User: How does a small protein grip a helical surface where long runs of greasy side chains are interrupted by polar and charged ones? My target is a WXG100 family type VII secretion target protein from Lachnospiraceae.

Target sequence: MASENIKIDYKKVESDINSIKSSANDKIEVSGNNINQSASSILHDAEGDFAGAIRIQLKNDKTLCSSMSEMINELATAVSNVLQTFKQSDASMSKKMNKGKGKKK

Starting minibinder: MLEEAIERLFEALEERAPSSSSDDRDALERFAEEYIRNIVQLFEDLEDIFKRIETLAGGDSRARELARQVRVFLVSALETRVEEGIELFLRS

Backbone model:
């Protein structure tokens, strides 16, 4: 137990990361789609510069949501990598990795 | 900040349709309600996701700082987008 004083279940971490990624894709991206679809439905025959500006804003909101989902996916991966590095900073494993650097990022 | 932006959006929608037909006013009101509902849901979903990431990071200060930096960036980006949209609605 002392050799695992920071015992992290790697499979649990990976499962949690995948769950977070799925949640971002299903919730954040869906919200962006809902914003674009529901407002477009309300405005579908509306004319004029105001309606056009709203459609552009809603498209930009959808794009932002997709970008946010991607960044959350990248963050989840980065957190996993940091947690792995923290474990590798333990004694001889860290020294061996620094000395030989046999692992590709 | 977000509450102020939301209040300004509703005020702008009311001003833009003061003499519009009831159908036009109803459409703008439904748009505003739907938009605000989706924006609030986005902030709530972001908060929930980052809470889960912070729980995963646990006591690792590097992981927590990384999550905090991204959270601030995304929340700021979303607030900026909402404010830009409100300004656009006010100008058109």
């Amino acid at each position: 137990m002392a050799s695992e004083n920071i015992k992290i279940d790697y499979k649990k971490v990976e499962s949690d990361i995948n769950s977070i990624k799925s949640s971002a894709n299903d919730k954040i991206e869906v919200s962006g789609n809902n914003i674009n679809q529901s407002a477009s439905s309300i405005l579908h025959d509306a004319e004029g510069d105001f309606a056009g500006a709203i459609r552009i804003q809603l498209k930009n909101d959808k794009t932002l949501c997709s970008s946010m989902s991607e960044m959350i996916n990248e963050l989840a991966t980065a957190v996993s990598n940091v947690l792995q590095t923290f474990k590798q900073s333990d004694a001889s494993m860290s020294k061996k990795m620094n000395k030989g650097k046999g692992k590709k990022k | 900040m977000l509450e102020e932006a939301i209040e300004r959006l509703f005020e702008a929608l009311e001003e833009r349709a003061p003499s519009s037909s009831s159908d036009d006013r109803d459409a703008l009101e439904r748009f505003a309600e739907e938009y605000i509902r989706n924006i609030v849901q986005l902030f709530e979903d972001l908060e929930d996701i980052f809470k889960r990431i912070e729980t995963l990071a646990g006591g690792d200060s590097r992981a927590r700082e990384l999550a905090r930096q991204v959270r601030v960036f995304l929340v700021s980006a979303l607030e900026t987008r909402v404010e830009e949209g409100i300004e656009l609605f006010l100008r058109s």

Reply: It has to cover the nonpolar surface while giving partners to the polar groups it shields from water. This 92-residue binder does so mainly with its second and third helices. All structures and binding effects here come from a model, and experiments might show otherwise.

User: What happens with F to Y at binder position 31?

Reply: The predicted effect is neutral. F31 lies in helix 2 against target A39, I54 and L58. Tyrosine trades I54 for I42, and binder F89 loses target F50 and I54. Either ring seems acceptable, and the starting design stays.

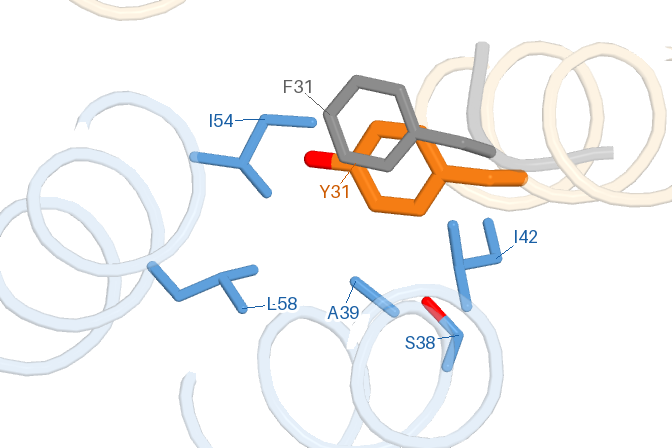
F to Y at position 31 near target A39, I42, I54 and L58, with the old side chain gray, the new one orange and target residues blue. In every panel, a dashed line is a polar contact in that particular model; a bond that most other predictions lack is treated as absent in the text.

User: And L to I at position 28?

Reply: That is a predicted gain, making this mutant the best design so far. Both side chains rest on target F50 from helix 2, so the local contact doesn't explain it. Elsewhere, binder Y35 adds a hydrogen bond to target Q57 and binder L88 reaches target I56, perhaps because the helices settle differently.

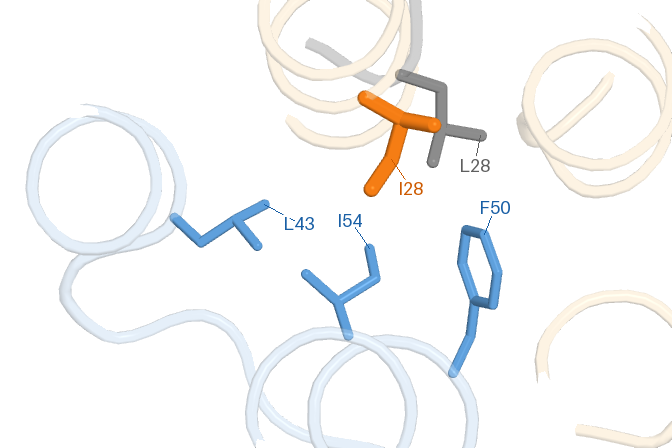
L to I at position 28, with target L43, F50 and I54.

User: What about L to F at position 46 with V to S at position 70?

Reply: The pair brings a large predicted loss and is dropped. In helix 2, F46 keeps leucine's contacts with target I28 and M68 and adds I72. In helix 3, S70 still touches target L75, but puts a hydroxyl against a greasy neighbor. Binder Y35 also loses its bond to target Q57. Either crowding or misplaced polarity could be responsible.

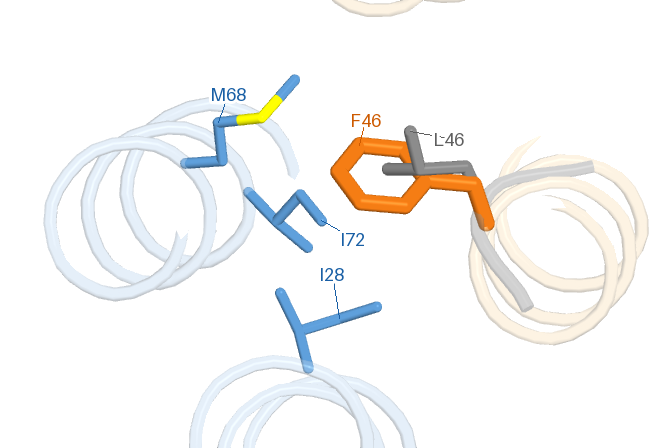
L to F at position 46, with target I28, M68 and I72.

User: How does Y to E at position 35 fare?

Reply: The predicted effect is strongly negative. Y35, in helix 2, lies against target I35, L58 and D61 and hydrogen bonds to Q57 and D61. Glutamate gives all that up and sets a negative charge beside D61, where repulsion is likely.

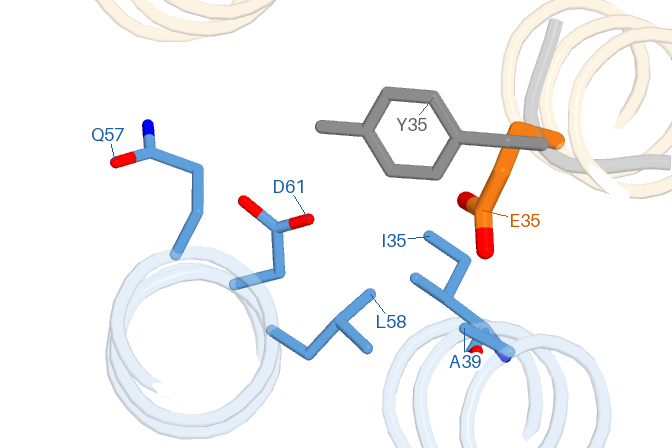
Y to E at position 35, with target I35, Q57, L58 and D61.

User: And Y to Q at the same position?

Reply: This is also a predicted loss, though a smaller one. Glutamine only grazes target I35, A39, L58 and D61, and the hydrogen bonds disappear. Charge therefore seems to be just part of glutamate's problem, with the ring and its hydroxyl mattering too. Y35 stays.

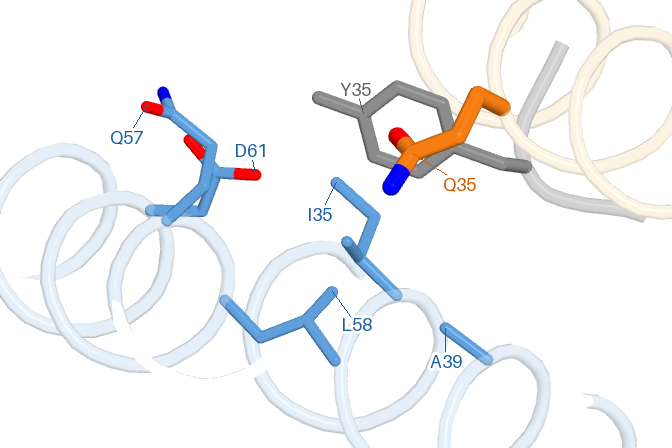
Y to Q at position 35, with target I35, A39, L58 and D61.

User: What comes of I to H at position 53 with D to E at position 60?

Reply: A large predicted loss follows, and the model cannot place the binder reliably. In the best design so far, I53 in helix 2 sits against target I20 and L75, and loop residue D60 touches target L83. A polar ring may suit the greasy site at 53 poorly, but the two substitutions can't be separated.

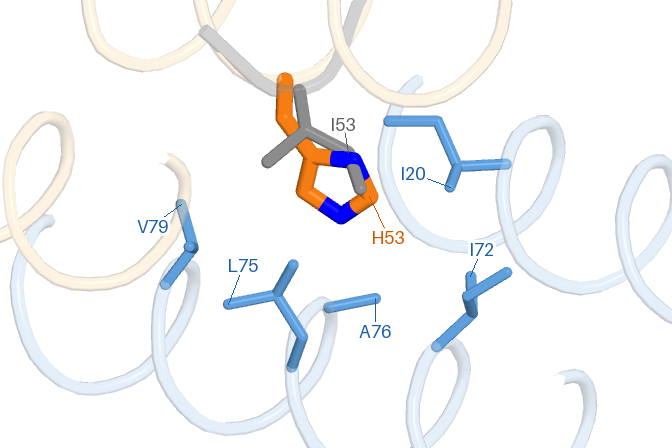
I to H at position 53, with target I20, L75 and V79.

User: Suppose we combine D to Q at position 48 with I to W at position 53?

Reply: Again the predicted effect is strongly negative, with no dependable binding arrangement. D48 in helix 2 only brushes target K27, which makes oversized tryptophan between target I20 and L75 the likelier cause, though that is an inference. Neither substitution is kept.

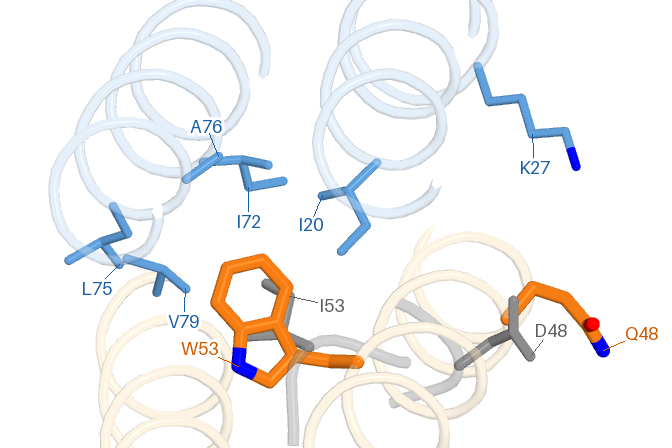
I to W at position 53 and D to Q at position 48, with target I20, K27 and L75.

User: What about F to V at position 89 with S to A at position 92?

Reply: Together they give a predicted loss. F89, near the end of helix 3, covers target F50, A53, I54 and Q57, and valine no longer reaches Q57. Binder R81 also loses its backbone hydrogen bond with that residue. In the tail, alanine touches target D49 just as serine does. The pair is set aside.

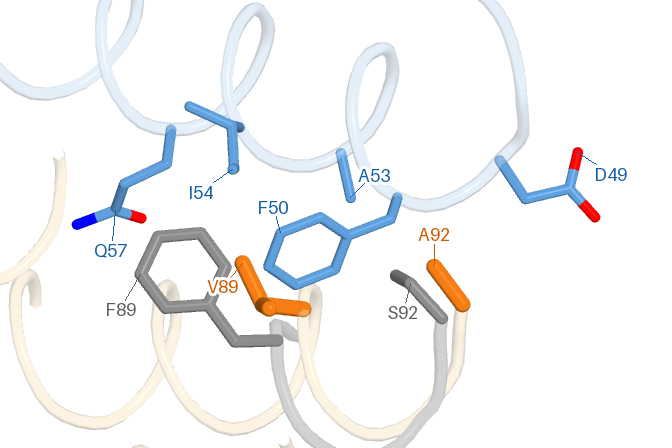
F to V at position 89 and S to A at position 92, with target D49, F50, I54 and Q57.

User: What does R to E at position 62 do?

Reply: The prediction is essentially unchanged. Both side chains lean on target V82 from the start of helix 3, so the sign of the charge seems unimportant here. R62 remains.

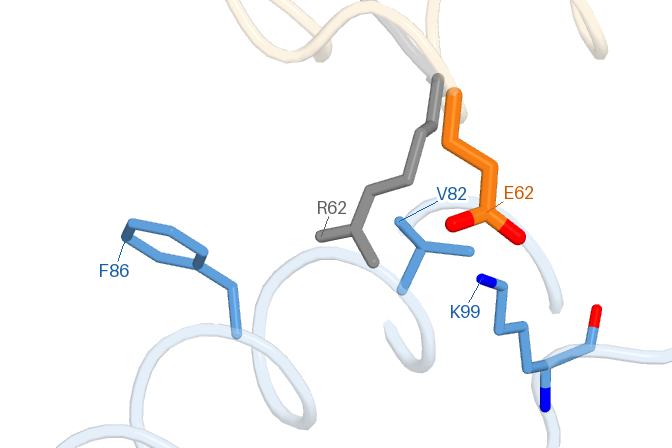
R to E at position 62, with target V82, F86 and K99.

User: And F to Y at position 89?

Reply: The predicted effect is negative. Tyrosine holds target F50 and I54 but lets go of A53 and Q57, while binder L88 and S92 lose target I56 and D49. The added hydroxyl may shift this end of the helix, so F89 stays.

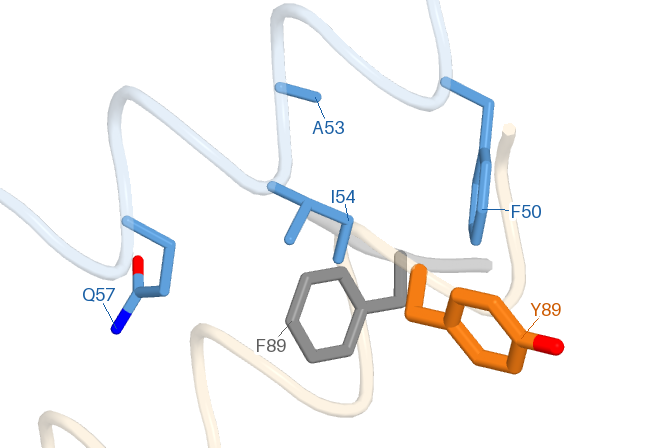
F to Y at position 89, with target F50, A53, I54 and Q57.

User: How about L to E at position 88?

Reply: It produces a large predicted loss. L88 in helix 3 rests on target A53 and I56, whereas glutamate finds no lasting contact. A carboxylate probably prefers water to that nonpolar patch, and leucine is retained.

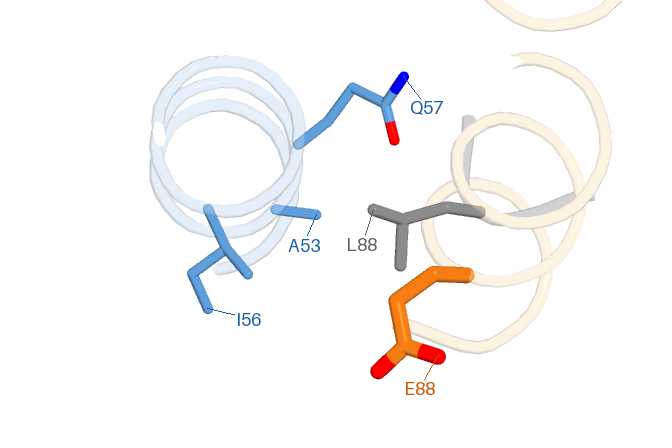
L to E at position 88, with target A53, I56 and Q57.

User: What does F to V at position 89 do alone?

Reply: It gives a predicted loss, so the earlier pair's decline doesn't require the substitution at 92. Valine again keeps target F50, A53 and I54 without Q57. Of the three residues tried, only phenylalanine spans the whole patch, which may be why it is favored.

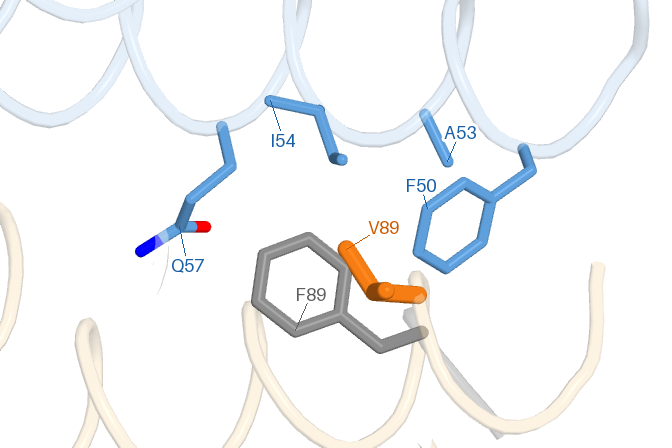
F to V at position 89, with target F50, A53, I54 and Q57.

User: And R to E at position 52?

Reply: There is no clear predicted gain or loss. R52 in helix 2 touches target I20 and hydrogen bonds to S23. Glutamate keeps only I20, so that bond looks dispensable. The best design so far keeps its arginine.

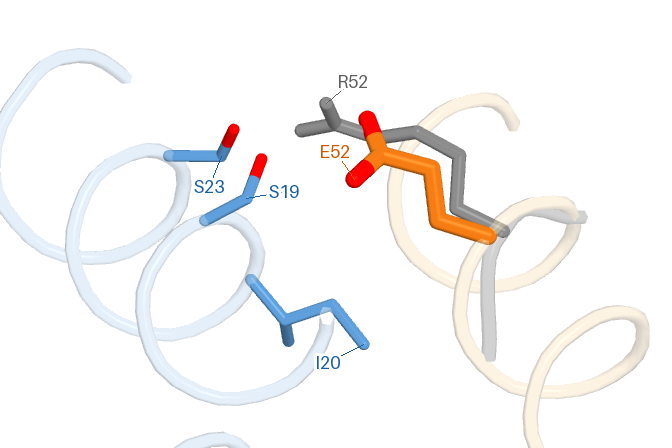
R to E at position 52, with target S19, I20 and S23.

User: What happens with L to Q at position 78?

Reply: The mutant shows a large predicted loss. L78 in helix 3 meets target L64. Glutamine touches both L64 and M68, but burying an amide among nonpolar groups is probably costly. Binder L74 and F89 also lose target I72 and F50, respectively.

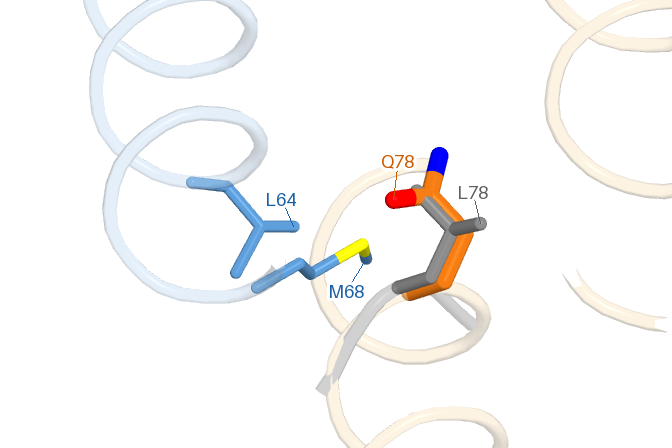
L to Q at position 78, with target L64 and M68.

User: And L to K there?

Reply: The predicted effect is strongly negative, and the binder's placement becomes uncertain. Lysine brings a charge where leucine meets target L64. Both mutants suggest this position needs to be nonpolar, and L78 stays.

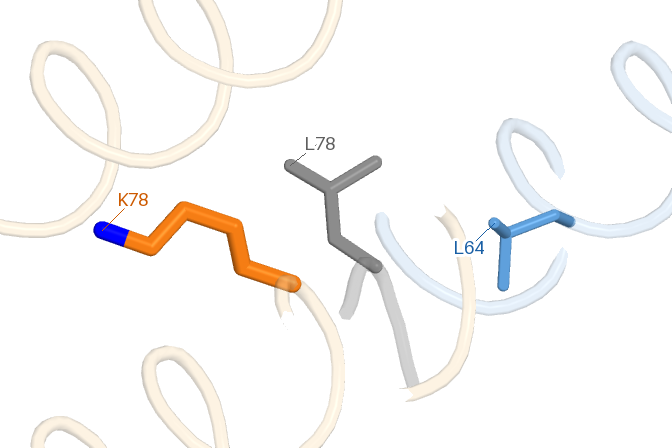
L to K at position 78, with target L64.

User: What about R to N at position 81?

Reply: The predicted effect is positive, and this becomes the best design so far. R81 in helix 3 touches target N60, D61 and L64, forms a salt bridge with D61 and hydrogen bonds to Q57. Asparagine keeps L64 and the backbone bond with Q57, and replaces the salt bridge with a hydrogen bond to D61. A short, neutral donor may fit here with less cost in lost flexibility.

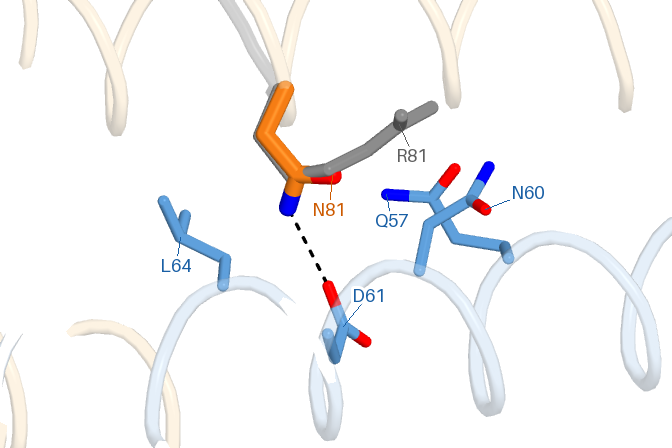
R to N at position 81, with target Q57, N60, D61 and L64.

User: And A to L at position 27 with I to L at position 53?

Reply: The pair yields a predicted gain, and both helix 2 substitutions are kept. A27 has no consistent contact, while leucine reaches target I42 and L43. L53 meets target I20 and L75 as isoleucine does, though binder L56 and A63 lose target V79. The new nonpolar contact at 27 is a plausible cause, but neither substitution is tested alone.

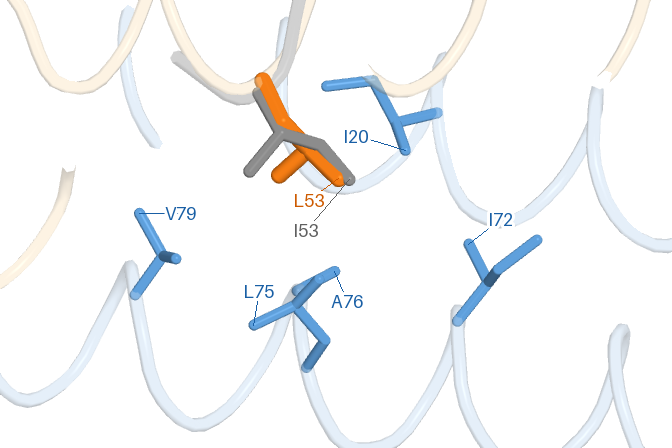
I to L at position 53, with target I20, L75 and V79.

User: Which design comes out best overall?

Reply: The one carrying L27, I28, L53 and N81, a large predicted gain over the start, with a confidently modelled interface.

Final sequence: MLEEAIERLFEALEERAPSSSSDDRDLIERFAEEYIRNIVQLFEDLEDIFKRLETLAGGDSRARELARQVRVFLVSALETNVEEGIELFLRS

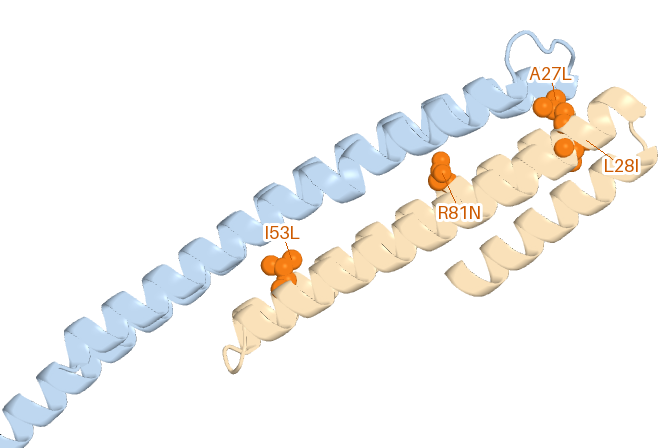
The whole final complex, with the target pale blue, the binder pale orange and side chains that differ from the start as orange spheres.

User: So what does this target want from a binder?

Reply: The predictions favor a long nonpolar face. Binder L78 meets target L64, binder L88 meets target I56, and binder F89 spans the patch around target F50 and I54, helped by binder I28. Mutants with more tentative support point to aliphatic side chains at binder positions 27, 46, 53 and 70, since those substitutions come in pairs.

At target Q57 and D61, the predictions favor neutral hydrogen bonding partners: tyrosine at binder position 35 and asparagine at 81. Binder positions 52 and 62 tolerate a charge reversal, and 31 accepts F or Y.

They disfavor replacing the ring at binder position 35, especially with an acid, putting polar or charged residues at 78 or an acid at 88, and using valine or tyrosine at 89. Rings at 46 and 53 also look risky.